# Mutations in a minibinder against 7,8-dihydroneopterin aldolase

The target was 7,8-dihydroneopterin aldolase.

Target sequence: MFVQTVALKEVKFHAYHGFYPEEQLIGNHFLVDVEVTFTPKGNTEELEFTVNYEVINTVVTAEMKNTQKLLETVVKNILDQLISIYPFVTTAVVGIKKLHPPMPGEIGHSFVQLSYTSQK

Starting binder sequence: SNFTEEELEELMAEQMAAIIKELAEIRARYAAEGETDPLAWYREEDEDALQAIHAKSLYYRGQLEAKRAQ

Folding the sequences together gives this model.
């Protein structure tokens, strides 16, 4: 039995997610990671049997343009869409780093992640 | 200096006005150079300037929230 992983890692965006009005005007730099796993079936050269990372990129890009106050909302929306498009996935993980967040200290990034595991 | 709630709100409003002015100046310079996409990456110096103003606003907001919690 095989488990196949399809992922996009460190997808870079300048986007306007943020709780405070200043954040939504200036924007911040974000890195998005998406990883899905599934059991490969049939002919994997056909799109119906695999996950297309170009579809992942399209979903992520649209949601990064859909400004939200909380990154928790962004990761949830991406995850829900991917599970709907690819109901055969076993696991899915979406994470977002906000680089150099505007808070006290020398913080490289803040991080929010949501994980999904299919129940039979 | 120990700011009142009213003074903190004024300082935050001043930082917001400064952000708006700085963004307008940046966008005008980029447009003059042929870049009109509002999603285009800021150059490092411009981003640093905007984030410096934003950090002041967050500092004052933190003080205001601390006063209101007492």
């Amino acid at each position: 039995m095989f488990v196949q992983t399809v992922a996009l890692k460190e997808v870079k965006f300048h986007a306007y997610h943020g709780f405070y009005p200043e954040e939504q005007l200036i924007g911040n730099h974000f890195l998005v990671d998406v990883e899905v796993t599934f059991t490969p079936k049939g002919n994997t050269e056909e799109l119906e049997f695999t996950v297309n990372y170009e579809v992942i990129n399209t979903v992520v890009t649209a949601e990064m343009k859909n400004t939200q106050k909380l990154l928790e909302t962004v990761v949830k929306n991406i995850l829900d869409q991917l599970i709907s498009i690819y109901p055969f996935v076993t696991t899915a993980v979406v994470g977002i780093k906000k680089l150099h967040p505007p808070m006290p200290g020398e913080i490289g990034h803040s991080f929010v992640q949501l994980s999904y595991t299919s129940q039979k | 200096s120990n700011f009142t709630e009213e003074e903190l709100e004024e300082l935050m409003a001043e930082q917001m006005a400064a952000i708006i002015k700085e963004l307008a100046e940046i966008r005008a310079r980029y447009a003059a150079e042929g870049e009109t996409d509002p999603l285009a990456w800021y150059r490092e110096e411009d981003e640093d300037a905007l984030q410096a103003i934003h950090a002041k606003s967050l500092y004052y907001r933190g003080q205001l929230e601390a006063k209101r919690a007492q």

All structures and outcomes here were computed by a structure prediction model rather than measured, and real binding may differ.

## Step 1: Y42Q and R61L

Y42Q and R61L together lowered predicted affinity, so the starting design remained the template, the best design so far. In the binder's loop, Y42 had rested against target H14 and I26 and hydrogen-bonded to the I26 backbone. In its second helix, R61 had lain against target Y20 and formed a salt bridge with E22. The variant could not be placed reliably, and either loss may have been responsible.

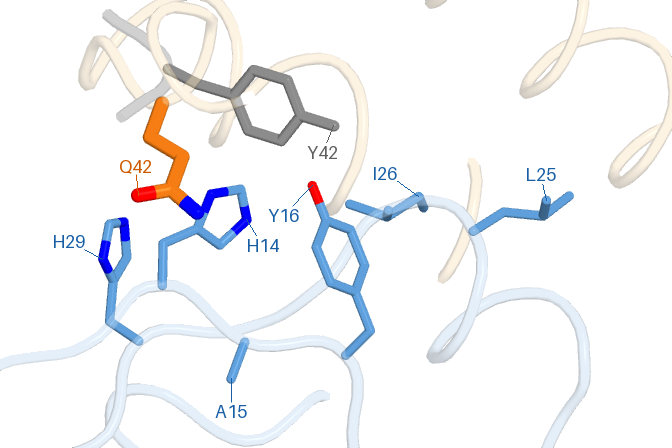
Y42Q, overlaid on the template's pose near target H14, I26 and H29, with the old side chain gray, the new one orange and target residues blue. Only one of the repeated predictions is pictured each time, with dashes for its possible hydrogen bonds; the discussion ignores those that don't recur across predictions.

## Step 2: R61Y

R61Y alone was inferior to the template by the score. The model gave no dependable pose, leaving the new contacts unknown. Tyrosine lacks arginine's positive charge, however, so losing the salt bridge to target E22 was a plausible cause.

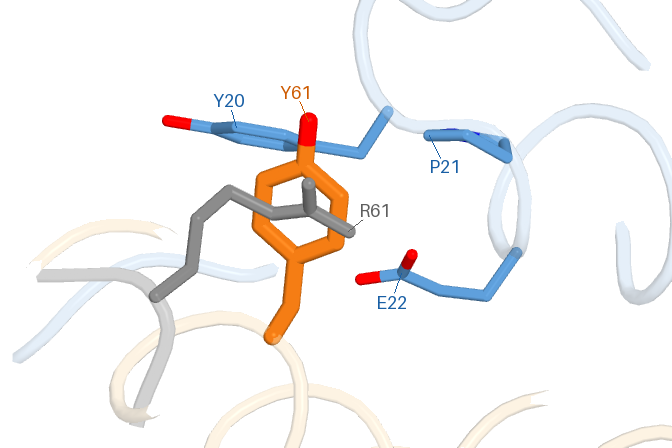
R61Y beside target Y20, P21 and E22.

## Step 3: E47K and L50S

With E47K and L50S, both in the second helix, predicted affinity fell. Binder E47 had hydrogen-bonded to target H29, and binder L50 had covered target I26. One mutation reversed a charge and the other removed hydrophobic surface, but the resulting pose was uncertain and their effects could not be separated.

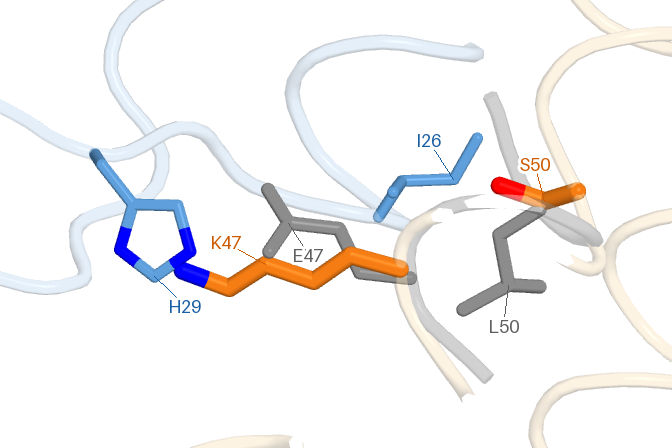
E47K and L50S, overlaid on the template's pose near target I26 and H29.

## Step 4: E47M

E47M raised predicted affinity, and the variant became the template. Methionine gave up the hydrogen bond to target H29 but stayed against that residue and also reached H14 and N28. A flexible, nonpolar chain apparently suited this surface better than a carboxylate. The binder's loop shifted too: L39 left target Y16 for F13, A15 and a backbone hydrogen bond with H14, while binder P38 and Y42 lost their bonds to target Y16 and I26.

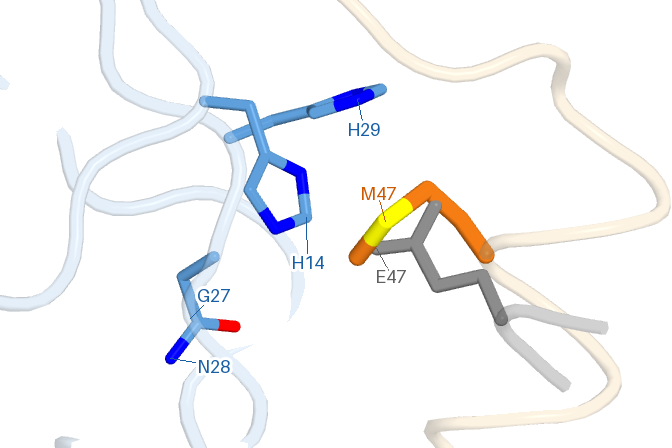
E47M among target H14, G27, N28 and H29.

## Step 5: W41N and E44S

The pair W41N and E44S was inferior to the new template by the score. Binder W41, in the loop, had spread across target K12, F13, H29, L31 and L99 and hydrogen-bonded to H29; asparagine touched only H29. Binder E44 had merely grazed target H100, and serine made no lasting contact. Removal of the broad indole ring seemed the likelier cause, though it was not tested alone.

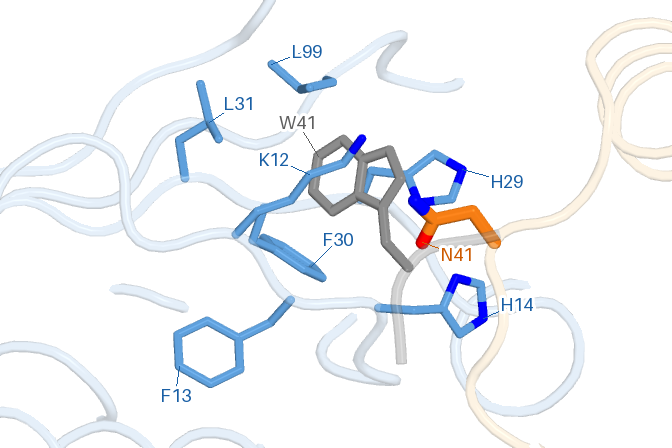
W41N with target K12, F13, H29, L31 and L99.

## Step 6: R61N and E65M

R61N combined with E65M made predicted affinity fall. Short, neutral asparagine kept neither the packing against target Y20 nor the salt bridge to E22. Farther along the second helix, binder E65 had only brushed target Y20, and methionine found no steady partner. The result again suggested a need for arginine's reach and charge.

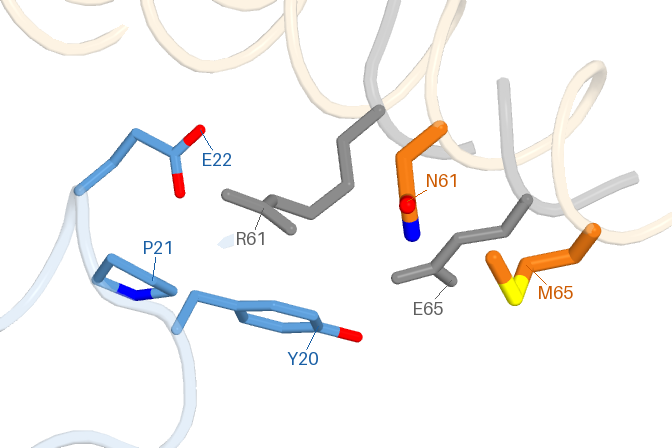
R61N and E65M near target Y20, P21 and E22.

## Step 7: I19Y

After I19Y, predicted affinity fell sharply. In the binder's first helix, I19 had fitted against the hydrophobic target residues L25 and I26. No trustworthy pose emerged for the variant, so crowding by the larger, more polar tyrosine remained only an inference.

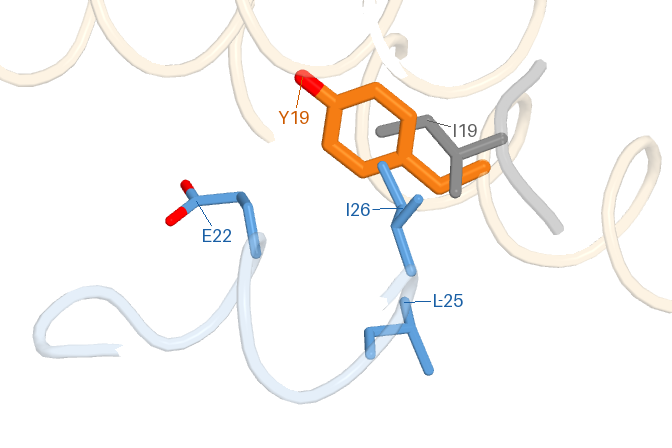
I19Y facing target E22, L25 and I26.

## Step 8: Y42L and H54F

Y42L with H54F was far superior by the score, and both joined E47M in the template. Binder L42 preserved the contact with target H14 and the backbone hydrogen bond to H29. In the second helix, F54 kept histidine's contacts with target E23, I26 and P102 and added Y20 and E22. A nonpolar ring plausibly filled this site better, although neither mutation was isolated. Elsewhere, binder E44 gained a hydrogen bond to target H29, while binder L39 lost the contacts acquired in step 4.

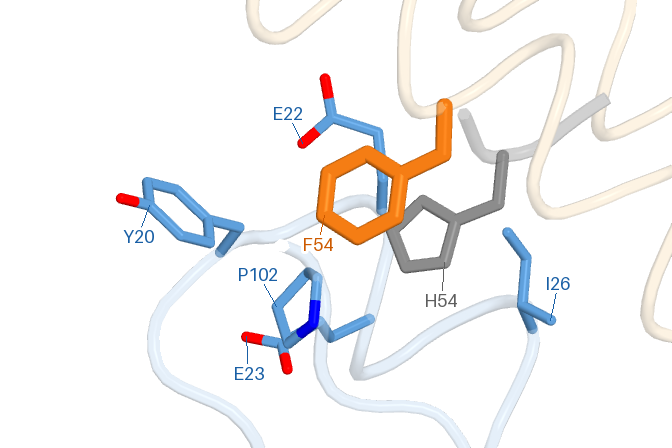
H54F among target Y20, E22, E23, I26 and P102.

## Step 9: A40N and L42H

The loop mutations A40N and L42H lowered predicted affinity. Binder A40 had scarcely met target H14, and asparagine held no contact. Histidine touched more than leucine had, hydrogen-bonding to target H14 and lying along I26 through H29, but binder W41 lost target K12 and F13. The local gains may have come at a neighbor's expense.

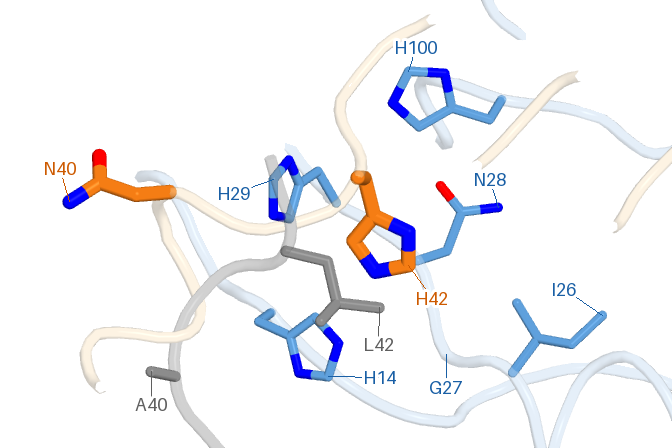
L42H and A40N near target H14, I26, N28 and H29.

## Step 10: I19T and Q51D

The variant carrying I19T and Q51D was inferior by the score. Threonine still met target L25 and I26 but no longer reached E22. In the second helix, D51 kept glutamine's contact with target H100 and added a hydrogen bond, while binder W41 lost its bond to target H29. Reduced hydrophobic surface at position 19 was one possible explanation.

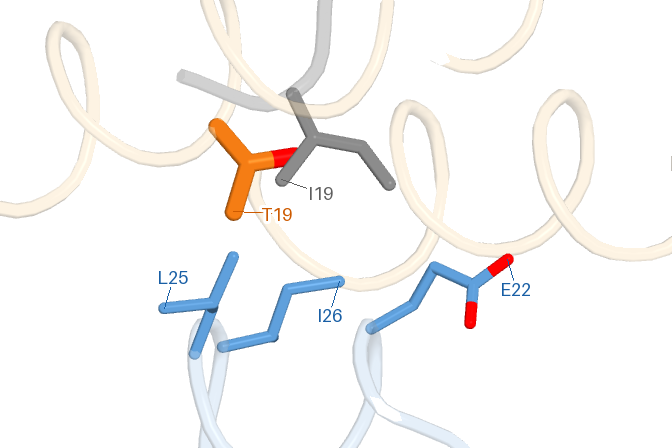
I19T beside target E22, L25 and I26.

## Step 11: M47Y and S57N

M47Y and S57N brought a large fall in predicted affinity. Tyrosine retained methionine's contacts with target I26, N28 and H100 and added hydrogen bonds to N28 and the G27 backbone. In the same helix, N57 bonded to target E22 as serine had. These local contacts did not explain the fall, though binder E44 lost its hydrogen bonds to target H29 and H100.

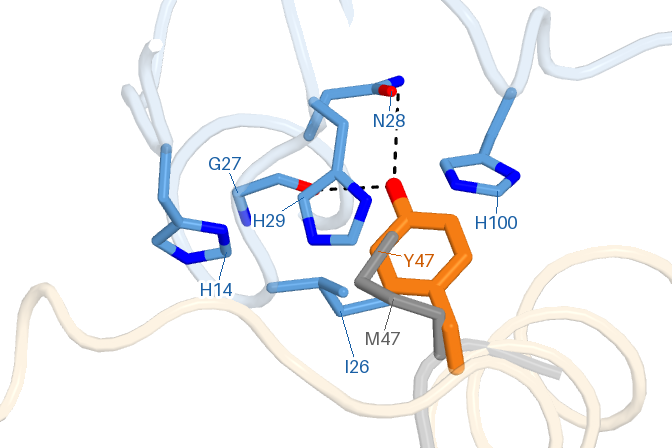
M47Y with target I26, G27, N28 and H100.

## Step 12: M47W and D48A

M47W paired with D48A was far inferior by the score. Tryptophan covered target I26, G27, N28 and H100 and hydrogen-bonded to H100, while alanine gave up only a marginal contact with that histidine. Binder E44 again lost its bonds to target H29 and H100, suggesting that a bulky ring at position 47 disturbed its surroundings.

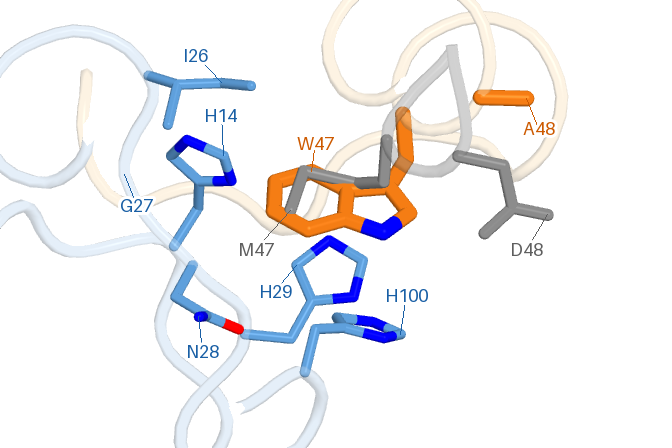
M47W and D48A near target I26, G27, N28 and H100.

## Step 13: W41Q and L58Y

When W41Q and L58Y were introduced, predicted affinity fell. Glutamine kept only target H14, giving up K12, F13 and H29. In the second helix, Y58 retained leucine's contacts with target Y20 and P102 and extended to M103 and P104. As in step 5, losing tryptophan was the probable cost, with the second mutation leaving some doubt.

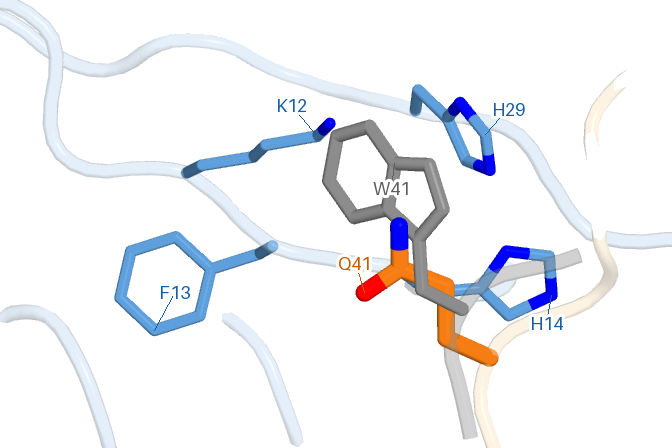
W41Q beside target K12, F13, H14 and H29.

## Step 14: F54W

F54W by itself sent predicted affinity steeply down. Tryptophan still touched target E22, E23, I26 and P102 but lost Y20. The effects spread, with binder L23 leaving target L25 and binder E44 losing its bond to target H29. The site seemed to accept the larger ring only by shifting the rest of the interface.

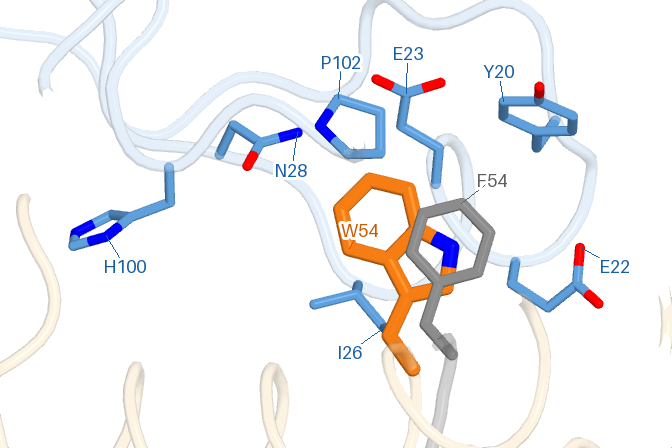
F54W among target Y20, E22, E23, I26 and P102.

## Step 15: M47W and F54H

Together, M47W and F54H were far inferior to the template by the score. Tryptophan lay against target G27, N28 and H29, without methionine's contacts to I26 and H100. Histidine kept target E22 and I26 but lost Y20, E23 and P102. Both excess bulk at position 47 and polarity at position 54 could have contributed.

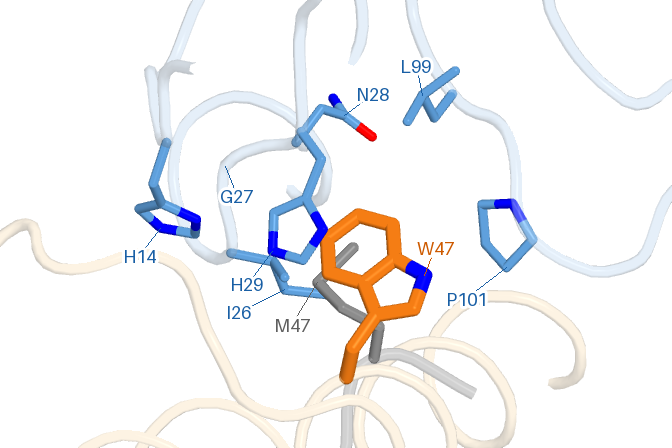
M47W near target I26, G27, N28 and H29.

## Step 16: R61Q

With R61Q, predicted affinity fell. Glutamine made only glancing contact with target Y20 and could not form the salt bridge to E22. Because no other contacts changed, this step gave the clearest support for a long, positively charged side chain here.

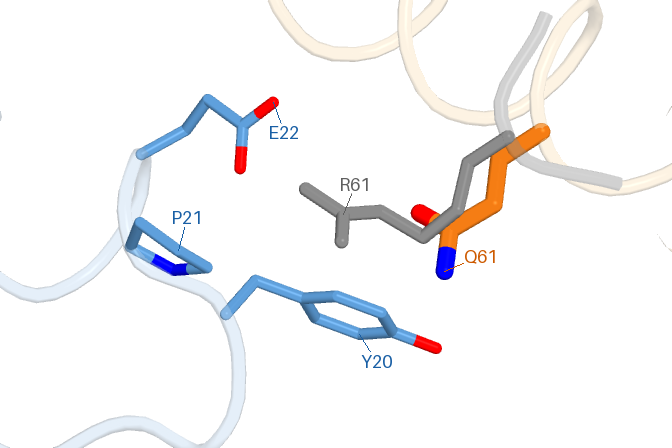
R61Q facing target Y20, P21 and E22.

## Step 17: L58F and R61Y

L58F and R61Y made the design far inferior by the score. Phenylalanine stayed against target Y20 but lost P102. Tyrosine also met target Y20 and replaced the salt bridge to E22 with a hydrogen bond, probably a poor substitute given step 2. Binder W41 and E44 also lost their bonds to target H29.

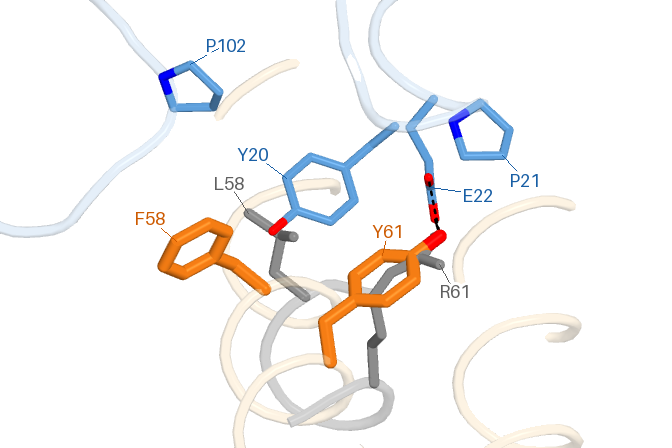
R61Y and L58F with target Y20, E22 and P102.

## Step 18: M47N

M47N caused predicted affinity to fall greatly. Asparagine touched target H29 and hydrogen-bonded to H100 but abandoned I26 and N28, and binder E44 lost its bond to target H29. Alongside the charged and aromatic residues tried here, this suggested that methionine offered a useful combination of length, flexibility and nonpolar surface.

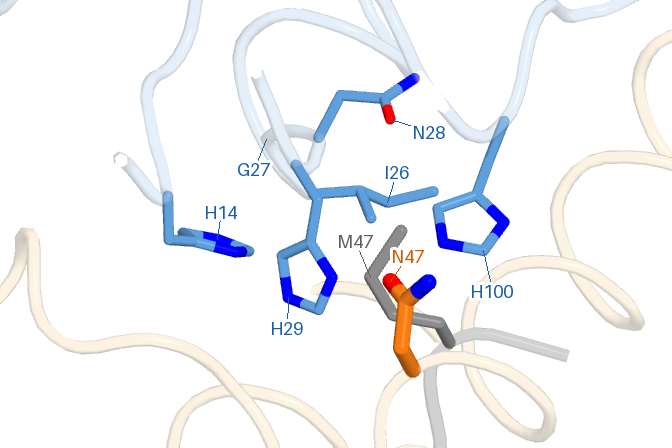
M47N among target I26, N28, H29 and H100.

## Step 19: M16F and L39D

With M16F and L39D, predicted affinity rose, and both were kept. In the first helix, F16 retained methionine's contacts with target P21 and E22 and added L25. In the loop, L39 had only skimmed target H14 and Y16, whereas aspartate settled against Y16 and hydrogen-bonded to it. The gain could have come from broader hydrophobic packing, the new polar contact or both.

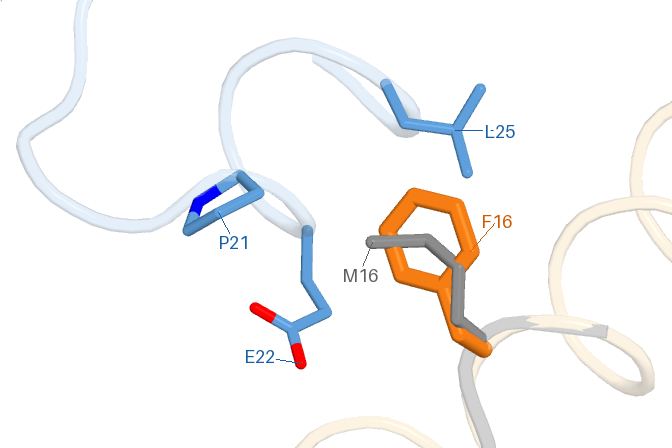
M16F beside target P21, E22 and L25.

## E47M, Y42L, H54F, M16F and L39D combined

The variant from step 19 was the best overall, far superior to the starting design by the score, and its interface was modelled with confidence.

Final binder sequence: SNFTEEELEELMAEQFAAIIKELAEIRARYAAEGETDPDAWLREEDMDALQAIFAKSLYYRGQLEAKRAQ

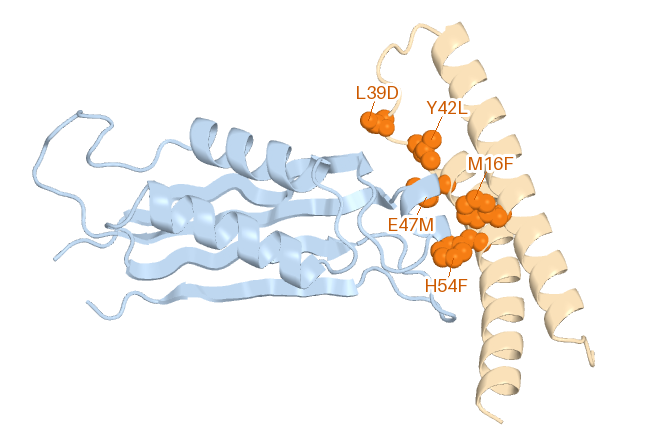
The final complex, with the target pale blue, the binder pale orange and side chains that differ from the start as orange spheres.

The predictions favored a hydrophobic face over target L25 and I26, supplied by binder F16, I19, I20, L23 and L50. Beside it, they favored phenylalanine at binder position 54 and leucine at 58 against target Y20 and P102, and flexible methionine at 47 against target N28, H29 and H100. In the binder's loop, broad W41 covered target K12, F13 and H29, while L42 met target H14. Polar contacts completed the interface: binder R61 and S57 with target E22, binder E44 with target H29 and H100, and binder D39 with target Y16.

The changes to avoid, as far as the predictions went, were neutral replacements for binder R61, tyrosine at 19, tryptophan at 54 and a polar residue at 47. Paired mutations also argued against aromatic rings at 47 and smaller polar residues at 41. Added hydrogen bonds or bulk often failed to raise predicted affinity when neighboring contacts were lost in exchange.